# Nanobody designs against the KEOPS complex Pcc1-like subunit of Thermosphaera aggregans

Target sequence: MRRFKATVKVSSSNPVFITSVYRMLHPDNATPPRGVTVEEVVDEEATSYELVFTAPGGLKELRTLKGSVDEVLKLLEVAEKLAMFK

Starting nanobody, numbered sequentially along the chain: QVQLQESGGGLVQAGGSLRLSCAASGNISSYVGMGWYRQAPGKEREFVAAIFLSGSTNYADSVKGRFTISRDNAKNTVYLQMNSLKPEDTAVYYCASTDRSYWGQGTQVTVSS

Co-folded model of the target and the binder:
């Protein structure tokens, strides 16, 4: 049985940035779209936030997985903009 | 640890072009985006351009259409192509990560009229 997997990892030596990224993204990642599972890992020192997206191997599920990754990247951009202009 | 080193600054006549480079230590491309700030004598440091982790870009209004930021992930290097340079572009240009955790030492750009 084929599965699709995508990983997004954000690393920073600034734990405030990692914590902010987690707070921004966690609500959506805690309730992923149907057909996609999301595993979140934040290390104890808040130096990284990792998301692992998994979906069954179908075109519909692949499109949904891509949409989830794109949404995460869009929100990361918001976090980066906020950090740049503080 | 990430270390950033700018290069490519110099003296150029108005209307000319320069390309700045920001070389990063080996794992910056997976952390956050990168950007450029500049500071002219007696003025506050101002935002110039950024390329985000997603690859999308943002520019200060004063440089839109003249400056282009790009990234080469294989070289861990971010570039700022500066065209149609004006005397008011004269400043020290700093490379920085978009989370502002890491800063370069700066490179001087001087545009003569």
């Amino acid at each position: 049985m084929r599965r699709f997997k995508a990983t997004v990892k954000v690393s920073s030596s600034n734990p405030v940035f990692i914590t902010s990224v987690y707070r921004m993204l966690h609500p959506d990642n805690a309730t992923p779209p149907r057909g996609v599972t999301v595993e979140e890992v934040v290390d104890e020192e808040a130096t990284s936030y990792e998301l692992v997206f998994t979906a069954p191997g179908g075109l519909k599920e692949l499109r949904t997985l891509k949409g989830s990754v794109d949404e995460v990247l869009k929100l990361l951009e918001v976090a980066e903009k906020l950090a740049m202009f503080k | 640890q990430v270390q950033l080193q700018e290069s490519g600054g110099g003296l150029v006549q108005a209307g000319g072009s320069l390309r700045l480079s920001c070389a990063a230590s080996g794992n910056i491309s997976s952390y956050v985006g990168m950007g450029w700030y500049r500071q002219a004598p007696g003025k506050e440091r101002e935002f110039v351009a950024a390329i985000f982790l997603s690859g999308s870009t943002n520019y200060a209004d004063s440089v839109k259409g003249r400056f282009t930021i790009s990234r080469d992930n294989a070289k861990n290097t971010v570039y700022l192509q500066m065209n149609s340079l004006k005397p008011e572009d004269t400043a020290v240009y700093y490379c920085a990560s978009t989370d502002r955790s890491y800063w370069g030492q700066g490179t001087q750009v001087t545009v003569s009229s």

All structures and effects on binding described here come from computation, and none from experiment.

## CDR2 at the target helix, with neighbouring loops

The first design combined F52Y in CDR2 with Y102N in CDR3. The binder's F52 had packed against target E77, E80, K81 and M84, while its Y102 only grazed target S13. The pair gave a predicted gain and became the running best. Y52 kept the packing except on M84, and N102 formed a hydrogen bond to S13. A short amide may suit that serine better than a bulky ring, although neither replacement was tested alone.

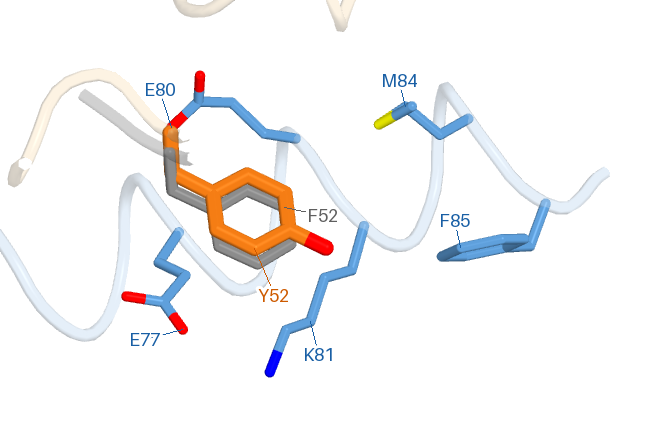
F52Y beside target E77, E80, K81, M84 and F85, with the old side chain in gray, the new one in orange and target residues in blue. Throughout, dashed lines are the polar contacts of just the one model drawn; only those that persist from model to model count as bonds in the text.

Next came V32Y, Y52F and T98E. In CDR1, V32 had packed on target F17 and shared a backbone hydrogen bond with target S11. Y52 lay on the target helix, and T98 in CDR3 hydrogen-bonded to target E80 and packed on E80 and M84. The result was a large predicted loss, with no reliable binding pose. A glutamate next to E80 could be repelled, and a tyrosine could crowd the valine's space, but the effects could not be separated.

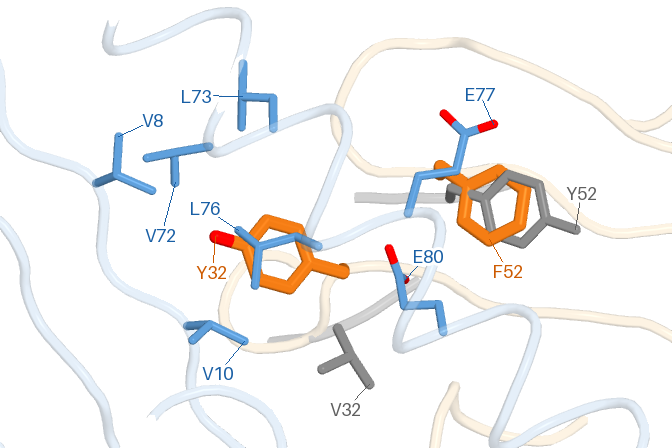
Y52F and V32Y overlaid on the earlier pose, near target V8, V10, L73, L76, E77 and E80.

S29R, S30D and Y52I changed a pair of CDR1 serines along with the CDR2 ring. Both serines had hydrogen-bonded through their backbones to target S11, and S30 also touched target K9. A large predicted loss followed, and the complex could not be modelled with confidence. The new charges may have disturbed the loop along the target strand, or isoleucine may have covered the helix poorly.

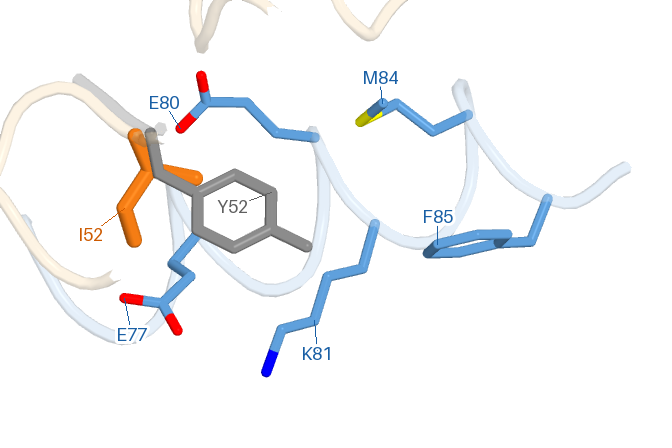
Y52I overlaid on the earlier pose, with target E77, E80, K81, M84 and F85.

## CDR3 at the end of the target helix

T98I and R100N were tried together. T98 held its hydrogen bond to target E80, while R100 packed on target A83 and M84 and bonded to the backbone of M84 and K86. This design suffered a large predicted loss and had no dependable pose. Isoleucine is branched like threonine but lacks the hydroxyl, so it may have left E80 short of a partner. Asparagine may also have been too short to reach the helix end.

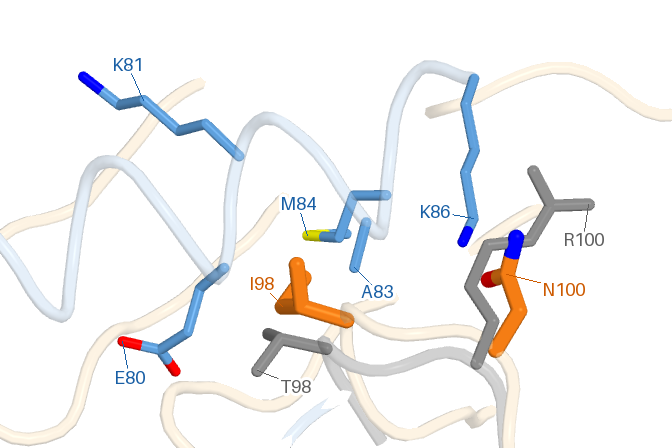
R100N and T98I overlaid on the earlier pose, among target E80, K81, A83, M84 and K86.

R100Q alone replaced the same arginine at the helix end. It brought a predicted gain and was carried forward. Q100 packed on target M84 but made none of the arginine's hydrogen bonds, and framework Y37 lost its packing on M84. Fewer contacts do not explain a gain, though a neutral side chain might sit more easily near the positive charge of target K86.

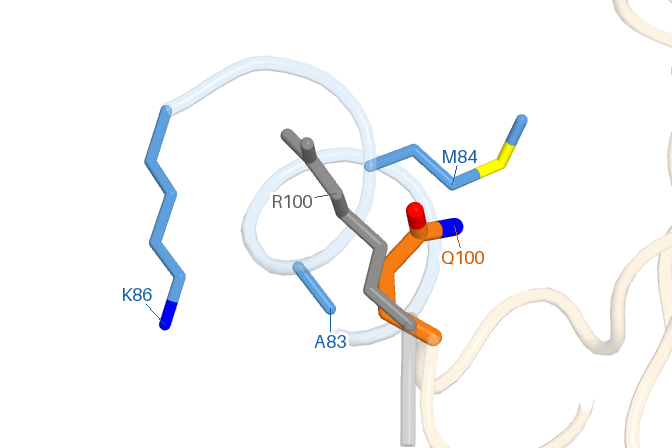
R100Q next to target A83, M84 and K86.

T98S removed just a methyl group from the binder residue that bonded to target E80 and packed on E80 and M84. The predicted loss was large, and no convincing pose emerged. Since serine keeps the hydroxyl, the methyl may have helped with packing or loop shape in this version of the binder.

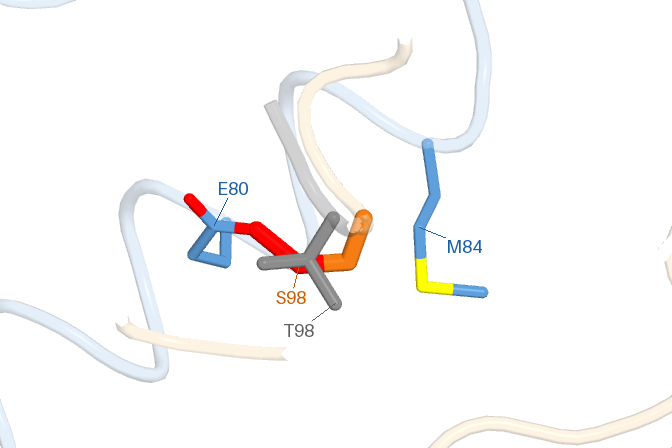
T98S with target E80 and M84.

V32A, Y52F and T98A trimmed the binder where it met target F17, the E77 to K81 stretch, and E80 and M84, respectively. Together they produced a large predicted loss, leaving the binder's placement uncertain. Alanines would offer less surface to F17 and M84 and no hydroxyl to E80, but no single replacement could be blamed.

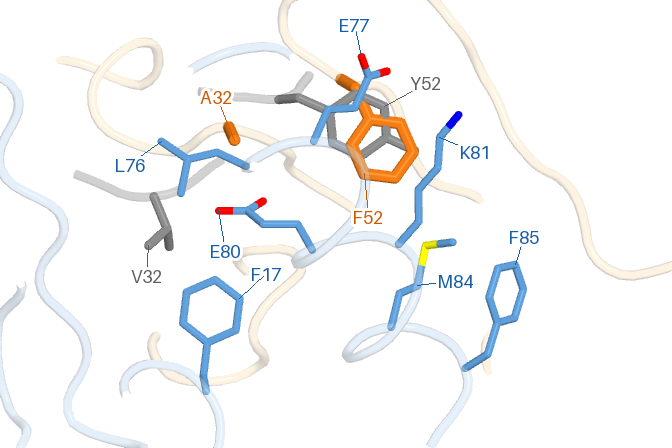
Y52F and V32A, with target F17, L76, E77, E80, K81, M84 and F85.

## CDR1 and the target's strand and loop

Y31G removed a CDR1 ring that had no consistent target contact in the running best. The design showed a large predicted loss and lacked a trustworthy pose. The contacts gave no explanation, although glycine's flexibility might have loosened the loop in this sequence.

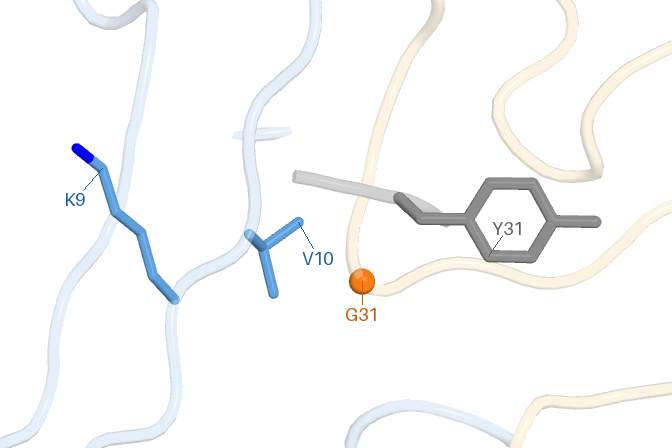
Y31G near target K9 and V10.

Y52M was paired with D99S. The binder's Y52 had packed on target E77, E80 and K81, and its D99 had hydrogen-bonded to target S12 and packed on F17. Here the outcome was a large predicted loss, with no well-defined complex. Methionine lacks the ring's flat face, and serine might not reach S12, so either could have contributed.

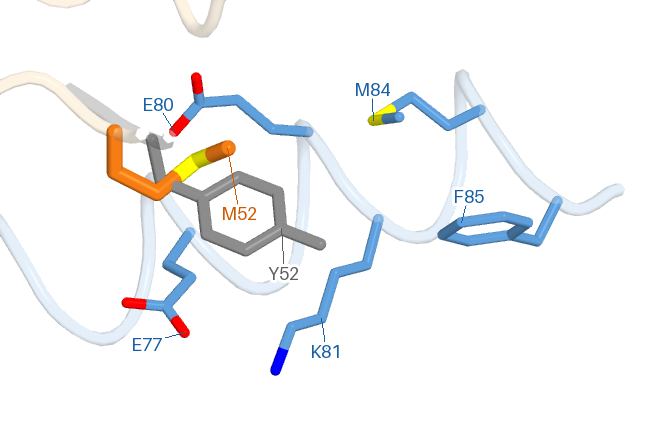
Y52M overlaid on the earlier pose, facing target E77, E80, K81, M84 and F85.

I28W enlarged a CDR1 residue that made no regular contact with the target. A predicted gain made this the running best. W28 formed no lasting contact either, so any benefit was probably indirect, perhaps through the shape of CDR1.

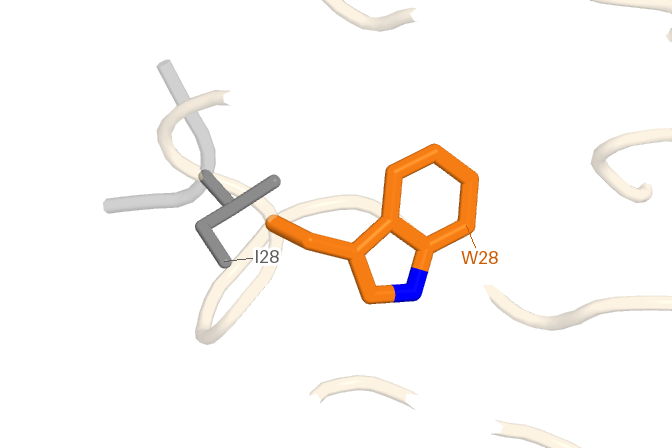
I28W, with no target residue close enough to be drawn.

M34V shortened another binder residue without a stable target contact. Predicted binding was essentially unchanged, and M34 was kept. V34 also stayed clear of the target, which suggests that either hydrophobic side chain could serve there.

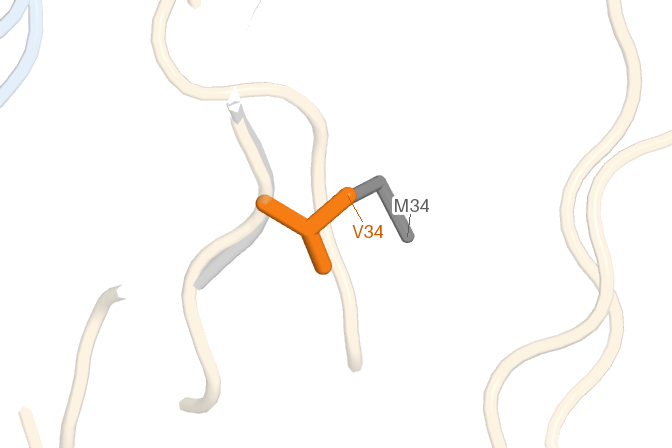
M34V, with no target residue within drawing range.

Y31L replaced a tyrosine that, in the running best, now packed on target S11 and S12 and hydrogen-bonded to S13, including its backbone. It caused a large predicted loss, and no pose was credible. Leucine probably fitted this polar patch badly, bringing bulk without a hydrogen-bonding group.

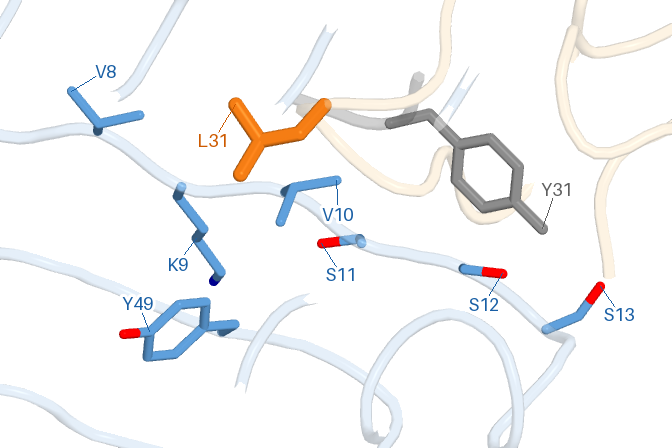
Y31L overlaid on the earlier pose, with target V8, K9, V10, S11, S12, S13 and Y49.

## CDR1 and CDR3 between target S13 and E80

T98S was then joined by S101A in CDR3. T98 had contacted target E80 and M84, and S101 had hydrogen-bonded to target S13. This was a predicted loss, though milder than with T98S alone earlier. S98 kept the threonine's contacts, while A101 only brushed S13 and N14. The binder's S30 let go of target K9 and S11, and its Y31 lost a hydrogen bond to S13. Fresh contacts from binder Y37 to target M84 and from binder D99 to target N14 apparently did not make up for the weaker hold around S13.

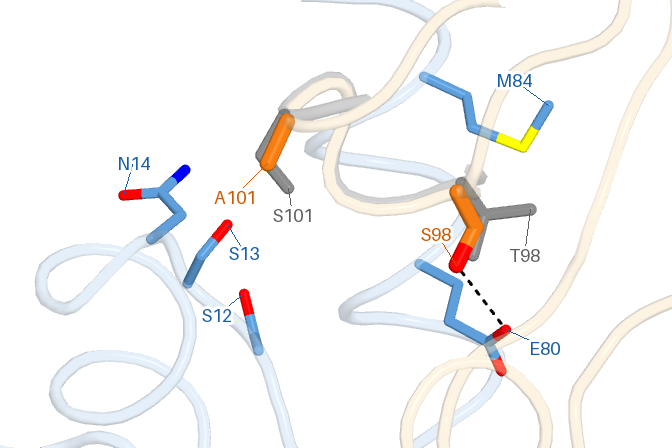
T98S and S101A, with target S12, S13, N14, E80 and M84.

Y31F, T98M and Q100R altered the residues meeting the target's S11 to S13 stretch, E80 and M84. A large predicted loss resulted, without a reliable pose. The design discarded the hydroxyls facing S13 and E80 and undid the favourable R100Q, all of which could have mattered.

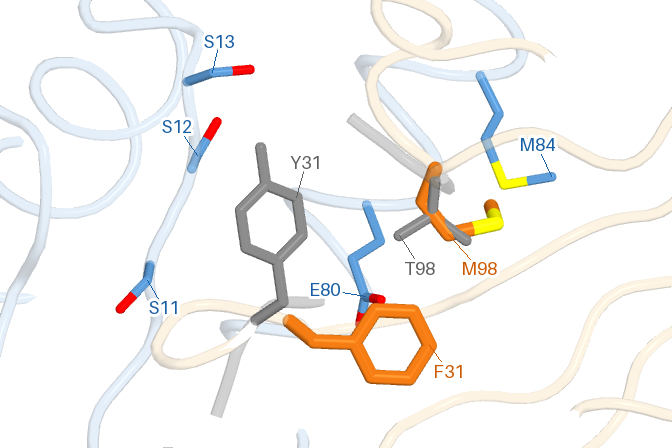
Y31F and T98M overlaid on the earlier pose, beside target S11, S12, S13, E80 and M84.

Y31F by itself took only the hydroxyl from the ring that lay on target S11 and S12 and bonded to S13. That gave a large predicted loss. F31 packed on S11 alone, the bonds to S13 disappeared, and binder L53 lost its packing on target V10. A bulky residue here seemed to need a polar tip to anchor it.

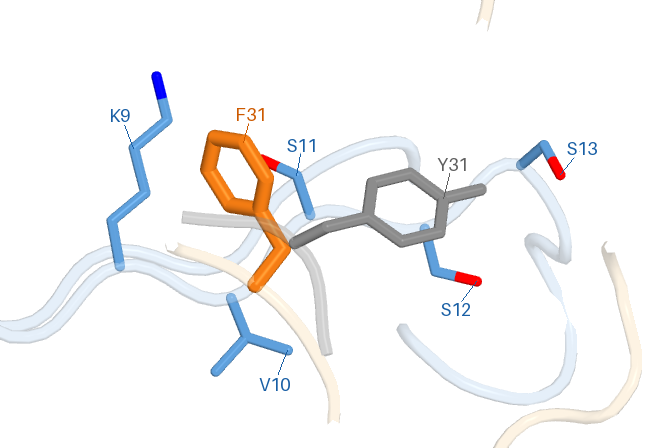
Y31F along target K9, V10, S11, S12 and S13.

S29L, Y31G and V32I reworked CDR1. S29 had no persistent target contact at this stage, Y31 engaged target S11 to S13, and V32 packed on target F17. The combination earned a predicted gain and became the running best. L29 stayed off the target, I32 packed on F17, and G31 made a backbone hydrogen bond with S11, while binder S30 lost its own bond to S11 and its packing on K9. Elsewhere, Y52 gained packing on target M84, and Q100 bonded to the backbone of target A83 and M84.

Glycine may have let CDR1 pair with the strand in a different way. Because Y31G alone had been a large predicted loss, its acceptance here probably depended on W28, L29 or I32.

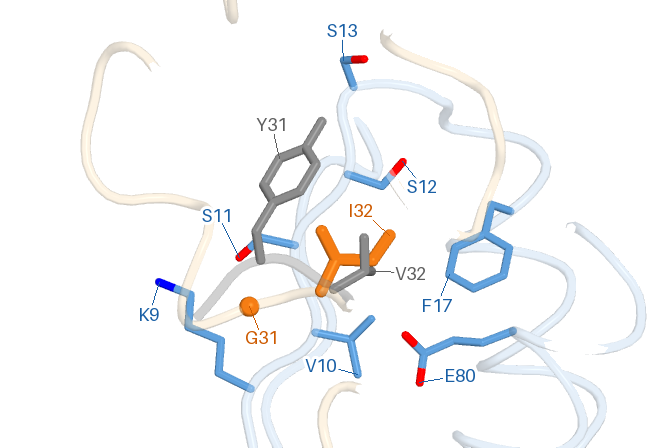
Y31G and V32I, with target K9, V10, S11, S12, S13, F17 and E80.

## The target helix around E77 and E80

G33D was combined with Y52F. The backbone of binder G33 had hydrogen-bonded to target E80, and Y52 had packed on target E77, E80, K81 and M84. The design took a large predicted loss and could not be placed with confidence. F52 had been compatible with the starting pose, so crowding and repulsion between D33 and E80 seemed the likelier cause, though this was not isolated.

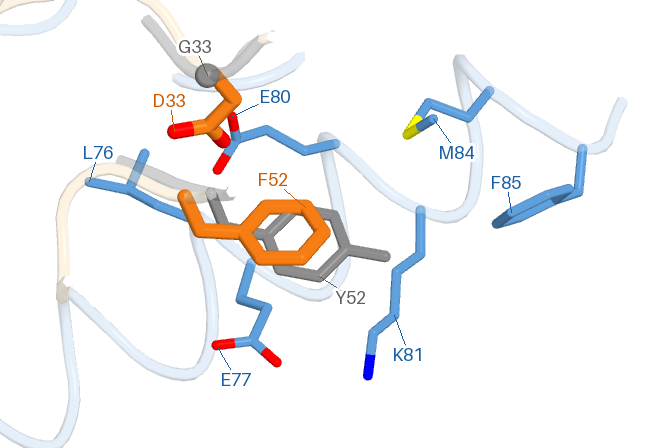
Y52F and G33D overlaid on the earlier pose, with target L76, E77, E80, K81, M84 and F85.

T57P, T98S and S101A came next. T57 in CDR2 had no steady hold on the target, T98 met target E80 and M84, and S101 bonded to target S13. There was no appreciable predicted change, so the running best stood. P57 remained out of contact, S98 preserved the threonine's interactions, and A101 merely skimmed S13 and N14. Hydrogen bonds from binder S56 to target E77 and from binder Q100 to target A83 were lost. The contacts did not explain the tolerance, but the cost of T98S evidently varied with the surrounding sequence.

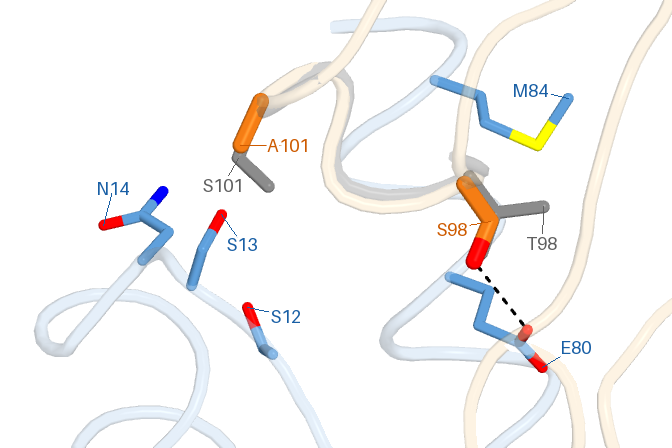
T98S and S101A near target S12, S13, N14, E80 and M84.

Y52I alone replaced the ring resting on target E77, E80, K81 and M84. It led to a large predicted loss. I52 kept the packing except on K81, but binder S54 and S56 both lost their hydrogen bonds to E77, while binder Y37 gained one to the backbone of M84. The ring probably both covered the helix and held CDR2 where its serines could reach E77.

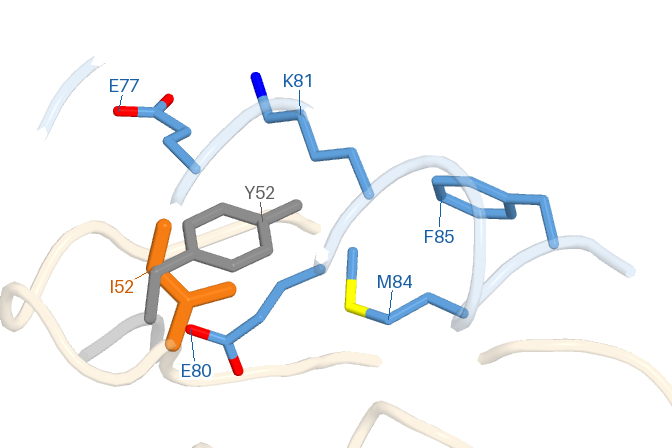
Y52I against target E77, E80, K81, M84 and F85.

## The interface as a whole

The best design overall carried I28W, S29L, Y31G, V32I, F52Y, R100Q and Y102N. It represented a large predicted gain over the start, with a modelled interface of moderate confidence.

Final sequence: QVQLQESGGGLVQAGGSLRLSCAASGNWLSGIGMGWYRQAPGKEREFVAAIYLSGSTNYADSVKGRFTISRDNAKNTVYLQMNSLKPEDTAVYYCASTDQSNWGQGTQVTVSS

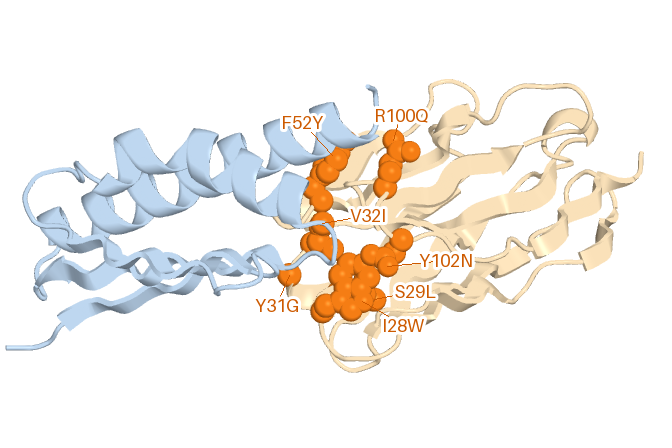
The whole final complex, with the target in pale blue, the binder in pale orange and side chains that differ from the start as orange spheres.

On the target helix, the predictions favor an aromatic ring at binder position 52, with tyrosine in the best design, spanning target E77, E80, K81 and M84. Binder S54 and S56 supply hydroxyls to E77, and the backbones of G33 and L53 bond to E80. Position 98 suits a small hydroxyl-bearing side chain facing E80, with threonine more dependable than serine. At the helix end, neutral Q100 is preferred to arginine, while binder F47 and A50 provide hydrophobic cover for target M84.

On the target's strand and loop, the predictions favor small polar partners: binder D99 for target S12, and binder S101 and N102 for target S13. Target F17 is met by a branched aliphatic residue at position 32. Position 31 can be a hydrogen-bonding tyrosine or, in the reworked CDR1 with W28, L29 and I32, a glycine whose backbone pairs with target S11.

The predictions argue against isoleucine at 52, leucine or phenylalanine at 31, and glycine at 31 without the accompanying CDR1 replacements. Acidic residues facing target E80 and nonpolar residues at 98 also look best avoided, although they appeared only in combination with other replacements.